User: I have a minibinder of 86 residues against a bacterial SCP orthologue domain-containing protein, possibly just one domain of it.

Target: MPARLQPADPAAVAAALAHDDRSRAELKLLVKHFLAVLSERAPGASVEVRVPPYAAAQVIPGVRHTRGTPPAVVELDATTWIDLATGRLAWSQAMAEGRVRASGERADLSPHLPLGDAPTTS

Starting design: MSEEELARRLYEIFVAYLERPGASAPEAYLSQALDEVVERYGLSPEVAARVARRALRLLRRRFGGSPPLEIAQRVYENFRADYGLN

Here is the predicted structure of the unmutated complex.
């Protein structure tokens, strides 16, 4: 199994967020960074957040089921994930605009967003 | 750790993901696994690409030309694209 995602270097995150036209590597860095922050804030396996092609993580405490029912799934593209994580986009707006594919009753990330305005160490 | 040992370790991680029942998002998880090996062992992009290519040769022996190999191949190609390797 790959090791848990770790938050990226704060300076690298800030640089990538400042750019308007992000490279593939910058998108990957930001996607992984914010998934890592969420994983640290809400560790668990009840929800799988997928941001293809860059990263996925299981997060949020809860009951895991073995009845053939998968965990709740949240799937979205990198731009939407970064906008949600930084607070530029509200969860309800992303859902209303069809920017997020969410399945299962526990596929609501709004209690944990935004991620970028709440430093994990302060 | 040698490039051959790293490739074998990456291969084992890839197999574990590719053979999971009901596997979801295997391309994303394989991409994460490669990135983690790169970071943990301080690999340059060029060395990482060599390690990944060796892991793909092992995967080809195990899976042939089946869909699991195609997923791993895309992960390798995306990694090269991320760092401008040709």
């Amino acid at each position: 199994m790959p090791a848990r995602l770790q938050p990226a270097d704060p300076a690298a995150v800030a640089a990538a967020l400042a750019h308007d036209d992000r490279s593939r590597a910058e998108l990957k860095l930001l996607v992984k960074h914010f998934l890592a922050v969420l994983s640290e804030r809400a560790p668990g396996a009840s929800v799988e957040v997928r941001v293809p092609p860059y990263a996925a993580a299981q997060v949020i405490p809860g009951v895991r089921h073995t009845r053939g029912t998968p965990p709740a799934v949240v799937e979205l593209d990198a731009t939407t994930w970064i906008d949600l994580a930084t607070g530029r986009l509200a969860w309800s707006q992303a859902m209303a605009e069809g920017r997020v594919r969410a399945s299962g009753e526990r596929a609501d990330l709004s209690p944990h967003l935004p991620l970028g305005d709440a430093p994990t160490t302060s | 750790m040698s490039e051959e040992e790293l490739a074998r370790r990456l291969y084992e991680i890839f197999v574990a993901y590719l053979e999971r029942p009901g596997a979801s998002a295997p391309e994303a998880y394989l991409s994460q696994a490669l990135d983690e090996v790169v970071e943990r062992y301080g690999l340059s992009p060029e060395v990482a690409a060599r390690v990944a290519r060796r892991a793909l040769r092992l995967l080809r022996r195990r899976f042939g030309g089946s869909p699991p190999l195609e997923i791993a191949q895309r992960v390798y190609e995306n990694f090269r694209a991320d760092y401008g390797l040709n």

How does the binder sit?

Expert: All structures and outcomes here are computed rather than measured. The binder mainly presents its second helix. There, A28, Y29 and Q32 lie along the target strands bearing E48, A55 and A56, while D35 pairs with K28 and K32 on a target helix. Binder I13, Y17, A33 and E36 meet the target's N-terminal loop, S24 and A25 reach target R50 from a loop, and D82 in helix 4 pairs with target R24 and K28.

User: Can I order Q32F without worrying about losing binding?

Expert: No, predicted binding drops sharply. Binder Q32 rests against target L5, A55 and A56 and hydrogen-bonds to the A56 backbone. Phenylalanine is bulkier and cannot make that bond, which may be why the mutant has no reliable placement on the target.

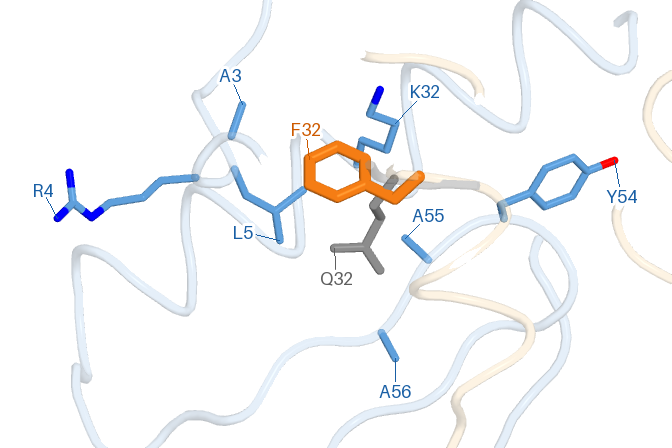
Q32F near target L5, A55 and A56, with the old side chain gray, the new one orange and target residues blue. These views use one predicted model apiece and draw its polar contacts as dashes; the text follows the consensus of the predictions, so the two can differ.

User: Would you expect Y29M to loosen this binder's hold on the target?

Expert: Yes, the modelled hold loosens greatly. Binder Y29 touches target E48 and A56 and hydrogen-bonds to E48. Methionine offers neither the ring nor the hydroxyl, and no dependable complex emerges, so it is unclear which loss matters more.

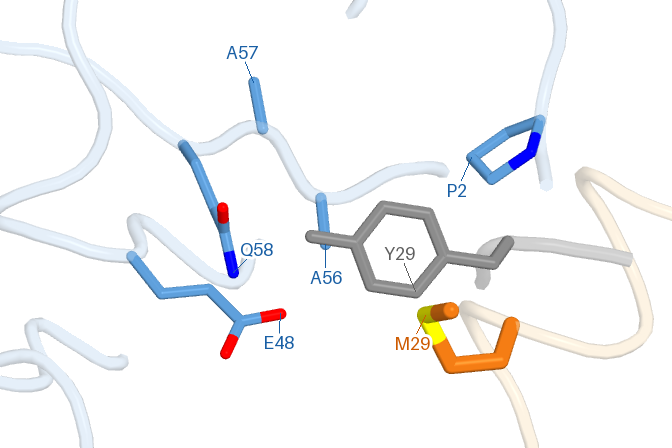
Y29M beside target P2, E48 and A56.

User: Does D35A do anything to binding at all?

Expert: Yes, it is predicted to weaken it severely. Binder D35 forms salt bridges with target K28 and K32. With alanine the binding position becomes uncertain, suggesting that these lysines need an acidic partner.

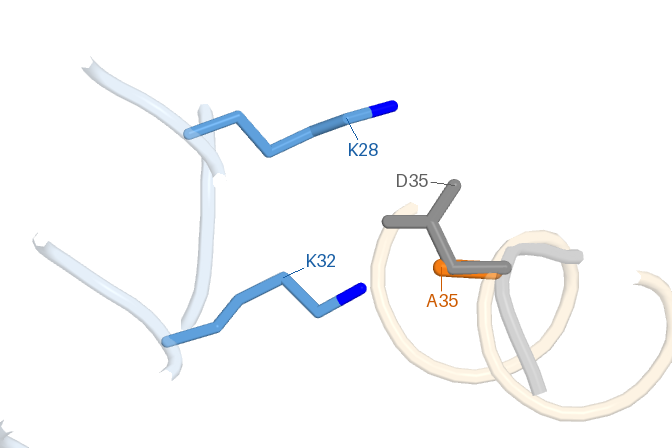
D35A, laid onto the earlier design's pose, with target K28 and K32.

User: Does S24T+Q32N hurt the binder's binding?

Expert: Yes, predicted binding suffers badly, with no trustworthy docking. In the starting design, S24 hydrogen-bonds to target E48 and R50, and Q32 to the target's A56 backbone. Threonine adds a methyl beside the hydroxyl, and asparagine holds its amide on a shorter arm. Either could disturb those bonds, so neither swap alone takes the blame.

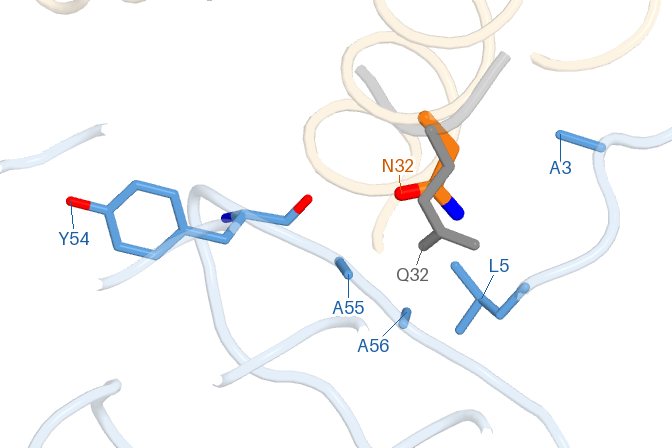
The Q32N swap near target L5, A55 and A56.

User: Real talk, is A28N bad news for binding?

Expert: No, predicted binding rises greatly, and this mutant becomes the working design. Binder A28 touches only target A55. Asparagine also reaches P52 and A56 and hydrogen-bonds to the A55 backbone, apparently using space that alanine leaves empty. Binder N78, A81 and Y83 gain contacts with target P53, R24 and A25 respectively, though binder S24 loses its bond to target R50.

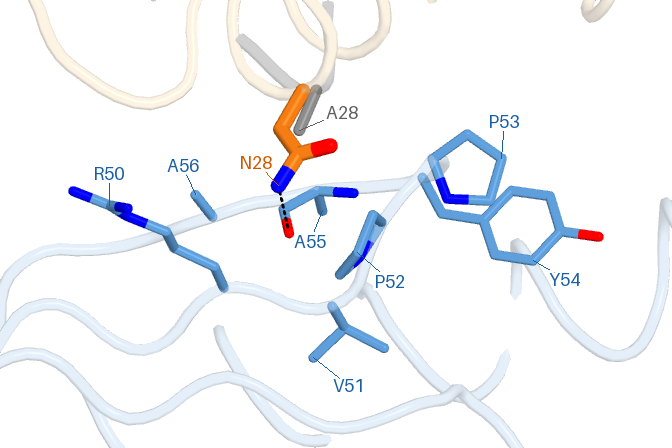
A28N against target P52, A55 and A56.

User: Can I order N28L+V38A without worrying about losing binding?

Expert: Yes, binding should improve, and both swaps enter the working design. Leucine gives up asparagine's hydrogen bond but adds target R50 and P53 to the contacts with P52, A55 and A56. Binder D82 gains a backbone hydrogen bond with target A25, while binder N78 eases off P53. A nonpolar side chain plausibly suits this proline and alanine patch. Binder position 38 makes no lasting target contact before or after, but the pairing leaves each swap's share unknown.

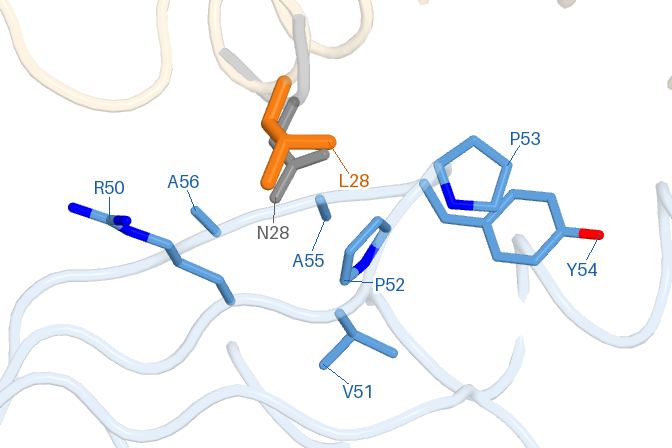
The N28L swap among target R50, P52, P53, A55 and A56.

User: Would you expect Q32I to loosen this binder's hold on the target?

Expert: Yes, by a wide margin in the prediction. Isoleucine still touches target A55 but loses L5 and the bond to the A56 backbone. Binder L28 also slips off A55 and A56, and new salt bridges from binder E39 to target K28 and K32 don't compensate. Like Q32F, this suggests the site needs glutamine's slim, polar reach.

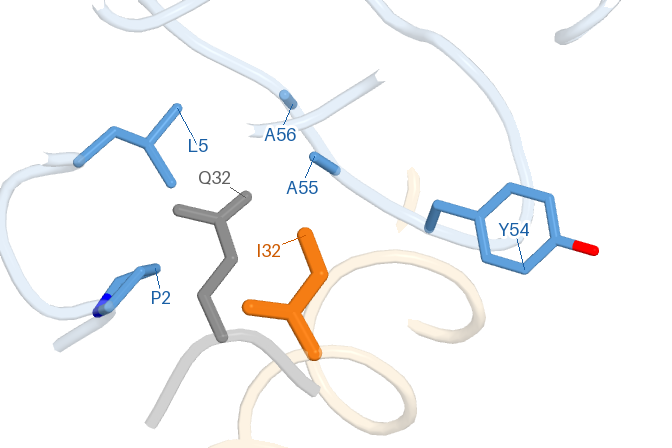
Q32I near target L5, A55 and A56.

User: Does A33M do anything to binding at all?

Expert: Yes, it strengthens predicted binding and joins the working design. Binder A33 only grazes target P2, whereas methionine lies against both M1 and P2. Its long, nonpolar chain seems a good match for those two hydrophobic residues. Binder E39 also gains a salt bridge with target K32.

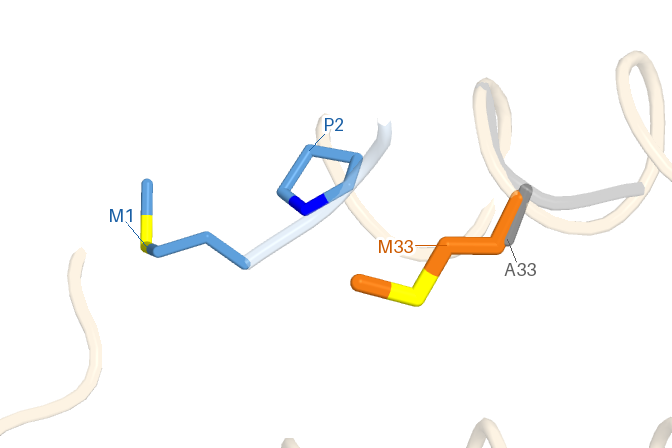
A33M beside target M1 and P2.

User: Does M33Y hurt the binder's binding?

Expert: No, computed binding is essentially unchanged, so M33 stays. Tyrosine also covers target M1 and P2 and adds a hydrogen bond to the M1 backbone. Binder E36 picks up target P2, but binder Y83 loses its contact and hydrogen bond with target K28. The gains and losses may cancel.

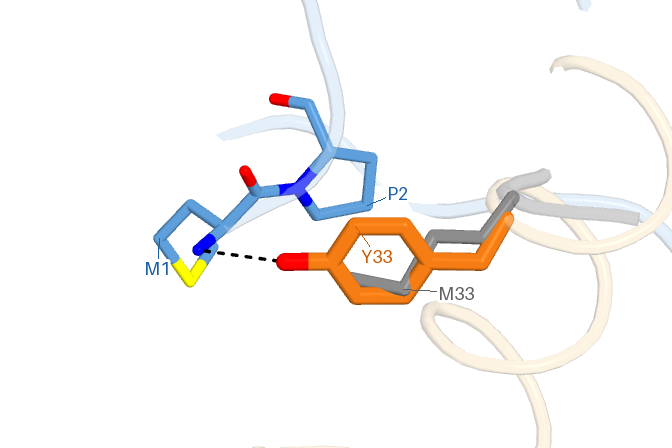
M33Y beside target M1 and P2.

User: Real talk, is A81E bad news for binding?

Expert: No, it's neutral news in the prediction, and the working design keeps A81. Glutamate preserves alanine's contact with target R24 and adds a salt bridge to it. That arginine already pairs with binder D82, so a second acid may have little to add.

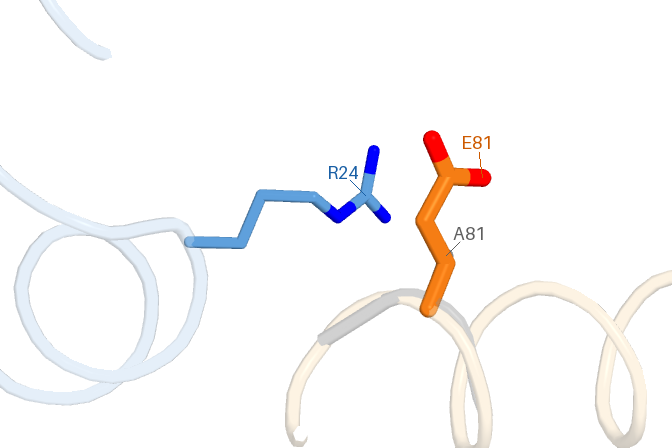
A81E next to target R24.

User: Can I order M33K without worrying about losing binding?

Expert: No, binding is expected to drop. Methionine's contacts with target M1 and P2 give way to no persistent contact at all, and binder Y29 loses P2 too. Lysine is similarly long, but its charged tip probably prefers water. Binder position 33 seems to need a large, uncharged side chain, such as methionine or tyrosine.

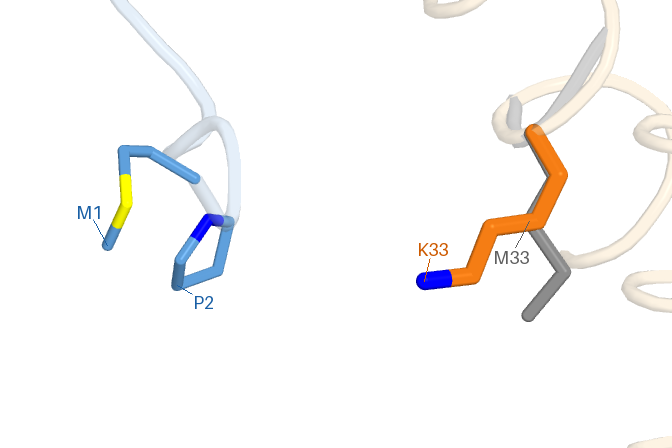
M33K near target M1 and P2.

User: Would you expect Y29H to loosen this binder's hold on the target?

Expert: Yes, the predicted hold is far looser. Histidine still hydrogen-bonds to target E48 but loses tyrosine's close fit against P2, E48 and A56. Binder S24, Q32 and M33 also lose their links to target E48, L5 and P2 respectively. The hydrogen bond alone appears insufficient without the larger ring.

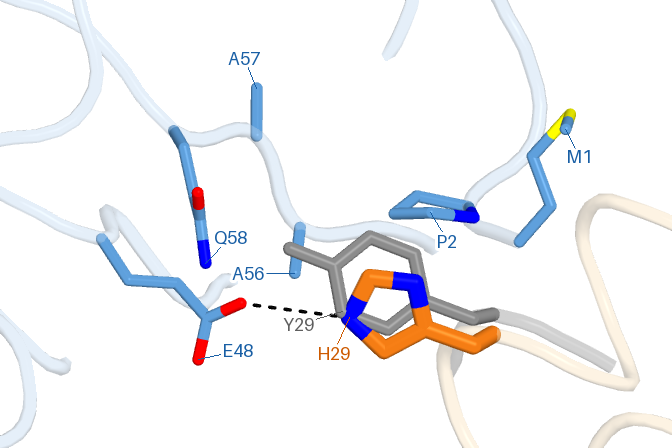
Y29H with target P2, E48 and A56.

User: Does L28F do anything to binding at all?

Expert: Yes, it greatly weakens modelled binding. Phenylalanine touches the same target residues as leucine: R50, P52, P53, A55 and A56. The losses lie elsewhere, in binder Y29's fit against target E48, binder E39's salt bridge with target K32, and binder Y83's hydrogen bond to target K28. Perhaps the ring is too bulky and nudges the binder out of place.

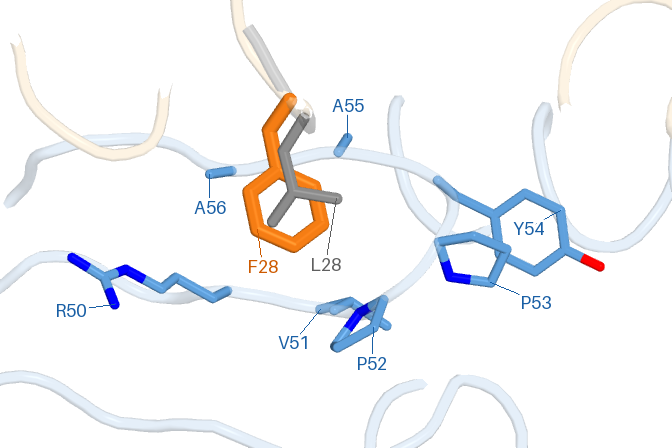
L28F among target R50, P52, P53, A55 and A56.

User: Does E36H hurt the binder's binding?

Expert: No, predicted binding stays about level, and E36 remains. Histidine keeps the contact with target A3 but lacks glutamate's hydrogen bond to its backbone, and binder M33 lets go of target M1. Neither that bond nor the negative charge looks essential here.

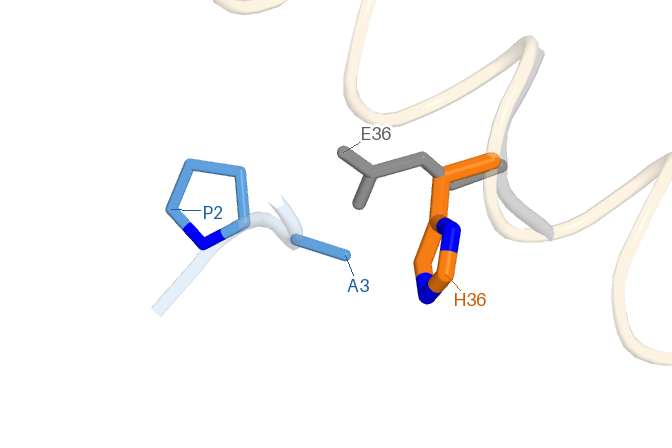
E36H beside target P2 and A3.

User: Real talk, is Y29I bad news for binding?

Expert: Yes, predicted binding suffers. Isoleucine keeps target P2 but loses A56 and all contact with E48, although binder S24 regains its bond to target R50. Since methionine and histidine also fall short, tyrosine's value probably lies in combining a broad ring with a hydrogen bond. The contacts don't settle why isoleucine costs less than histidine.

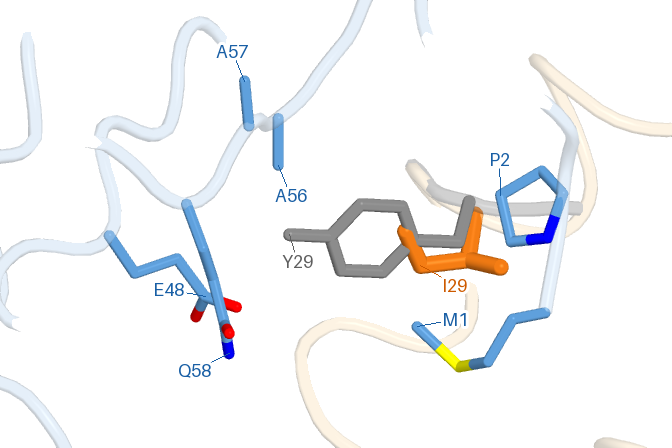
Y29I with target P2, E48 and A56.

User: Can I order D82E without worrying about losing binding?

Expert: No, computed binding falls. Binder D82 forms salt bridges with target R24 and K28, makes a backbone hydrogen bond with target A25, and touches Y54. Glutamate stays near R24, K28 and Y54 but keeps only the K28 bridge and loses the backbone bond. Binder A81 also leaves R24. The charge is the same, so the extra carbon likely spoils the spacing.

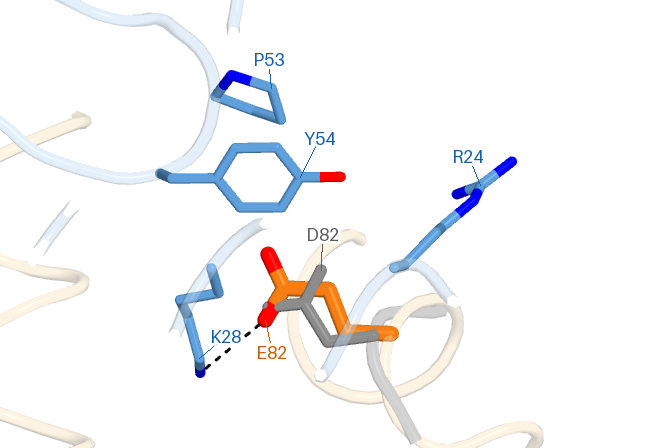
D82E with target R24, K28 and Y54.

User: Would you expect S24K to loosen this binder's hold on the target?

Expert: Yes, it loosens in the prediction. Binder S24 hydrogen-bonds to target E48, while lysine merely brushes it and forms no salt bridge despite the opposite charge. It may be too long for this spot, or be repelled by nearby target R50.

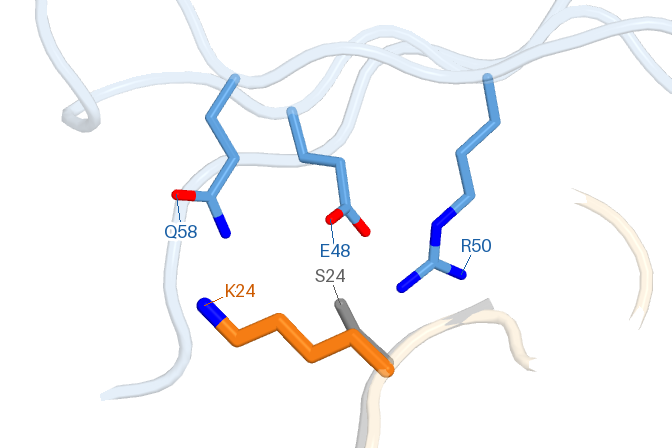
S24K near target E48, R50 and Q58.

User: Does N78A do anything to binding at all?

Expert: Yes, it weakens predicted binding. Binder N78 makes only glancing contact with target R24 and P53, and alanine retains just the light touch on R24. So small a contact change doesn't really explain the drop.

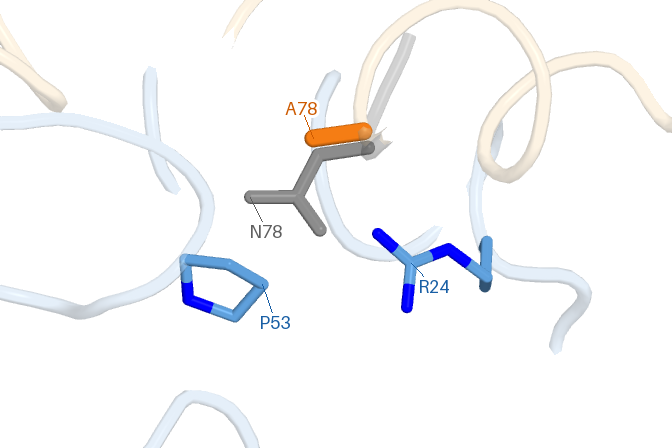
N78A near target R24 and P53.

User: Does A25L+L28A hurt the binder's binding?

Expert: Yes, predicted binding falls steeply, and the mutant has no convincing bound arrangement. In the working design, A25 sits against target R50, and L28 spans R50, P52, P53, A55 and A56. Shrinking binder position 28 probably uncovers that patch, while leucine at 25 may crowd R50. Their effects can't be separated here.

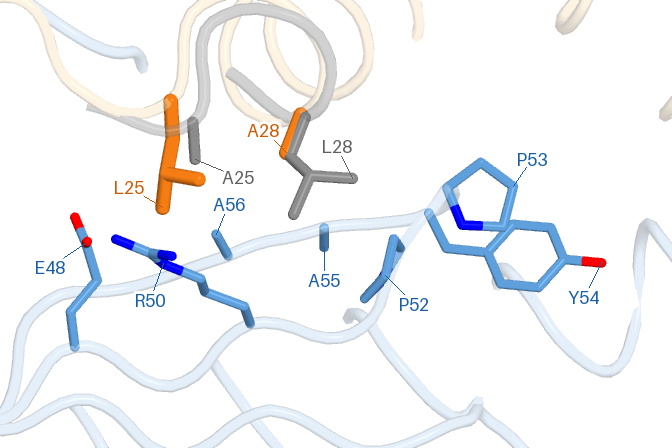
A25L+L28A near target R50, P52, P53, A55 and A56.

User: Which design comes out best overall?

Expert: The working design, which is the start plus A28L+A33M+V38A. It has a confidently modelled interface and is predicted to bind far better than the start.

Final design: MSEEELARRLYEIFVAYLERPGASAPELYLSQMLDEVAERYGLSPEVAARVARRALRLLRRRFGGSPPLEIAQRVYENFRADYGLN

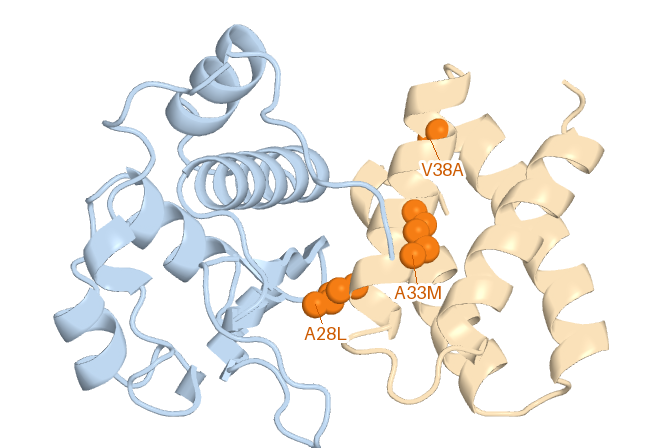
The whole final complex, target pale blue and binder pale orange, with side chains that differ from the start as orange spheres.

User: What does this target want from a binder?

Expert: The predictions favor a helix closely fitted to the target's strands and N-terminal loop. At binder position 28, they favor a medium-sized side chain over target P52, A55 and A56. Asparagine far outdoes alanine, leucine alongside V38A does better still, and phenylalanine does poorly. Binder position 29 prefers tyrosine, covering target P2 and A56 while bonding to E48, and position 32 prefers glutamine, reaching the target's A56 backbone. Position 33 suits a large, uncharged residue against target M1 and P2.

Facing target R24, K28 and K32, the predictions favor keeping binder D35 and D82, the latter for its length as well as its charge. They also favor keeping binder S24 beside target E48 and, for less clear reasons, binder N78. Binder positions 36 and 81 each tolerate the swap tried, without gain.

The swaps to avoid, on these predictions, are those that put lysine at binder position 24 or 33, remove the acid at 35, lengthen it at 82, or trade Y29 or Q32 for a purely nonpolar side chain. Histidine is no substitute for Y29 either.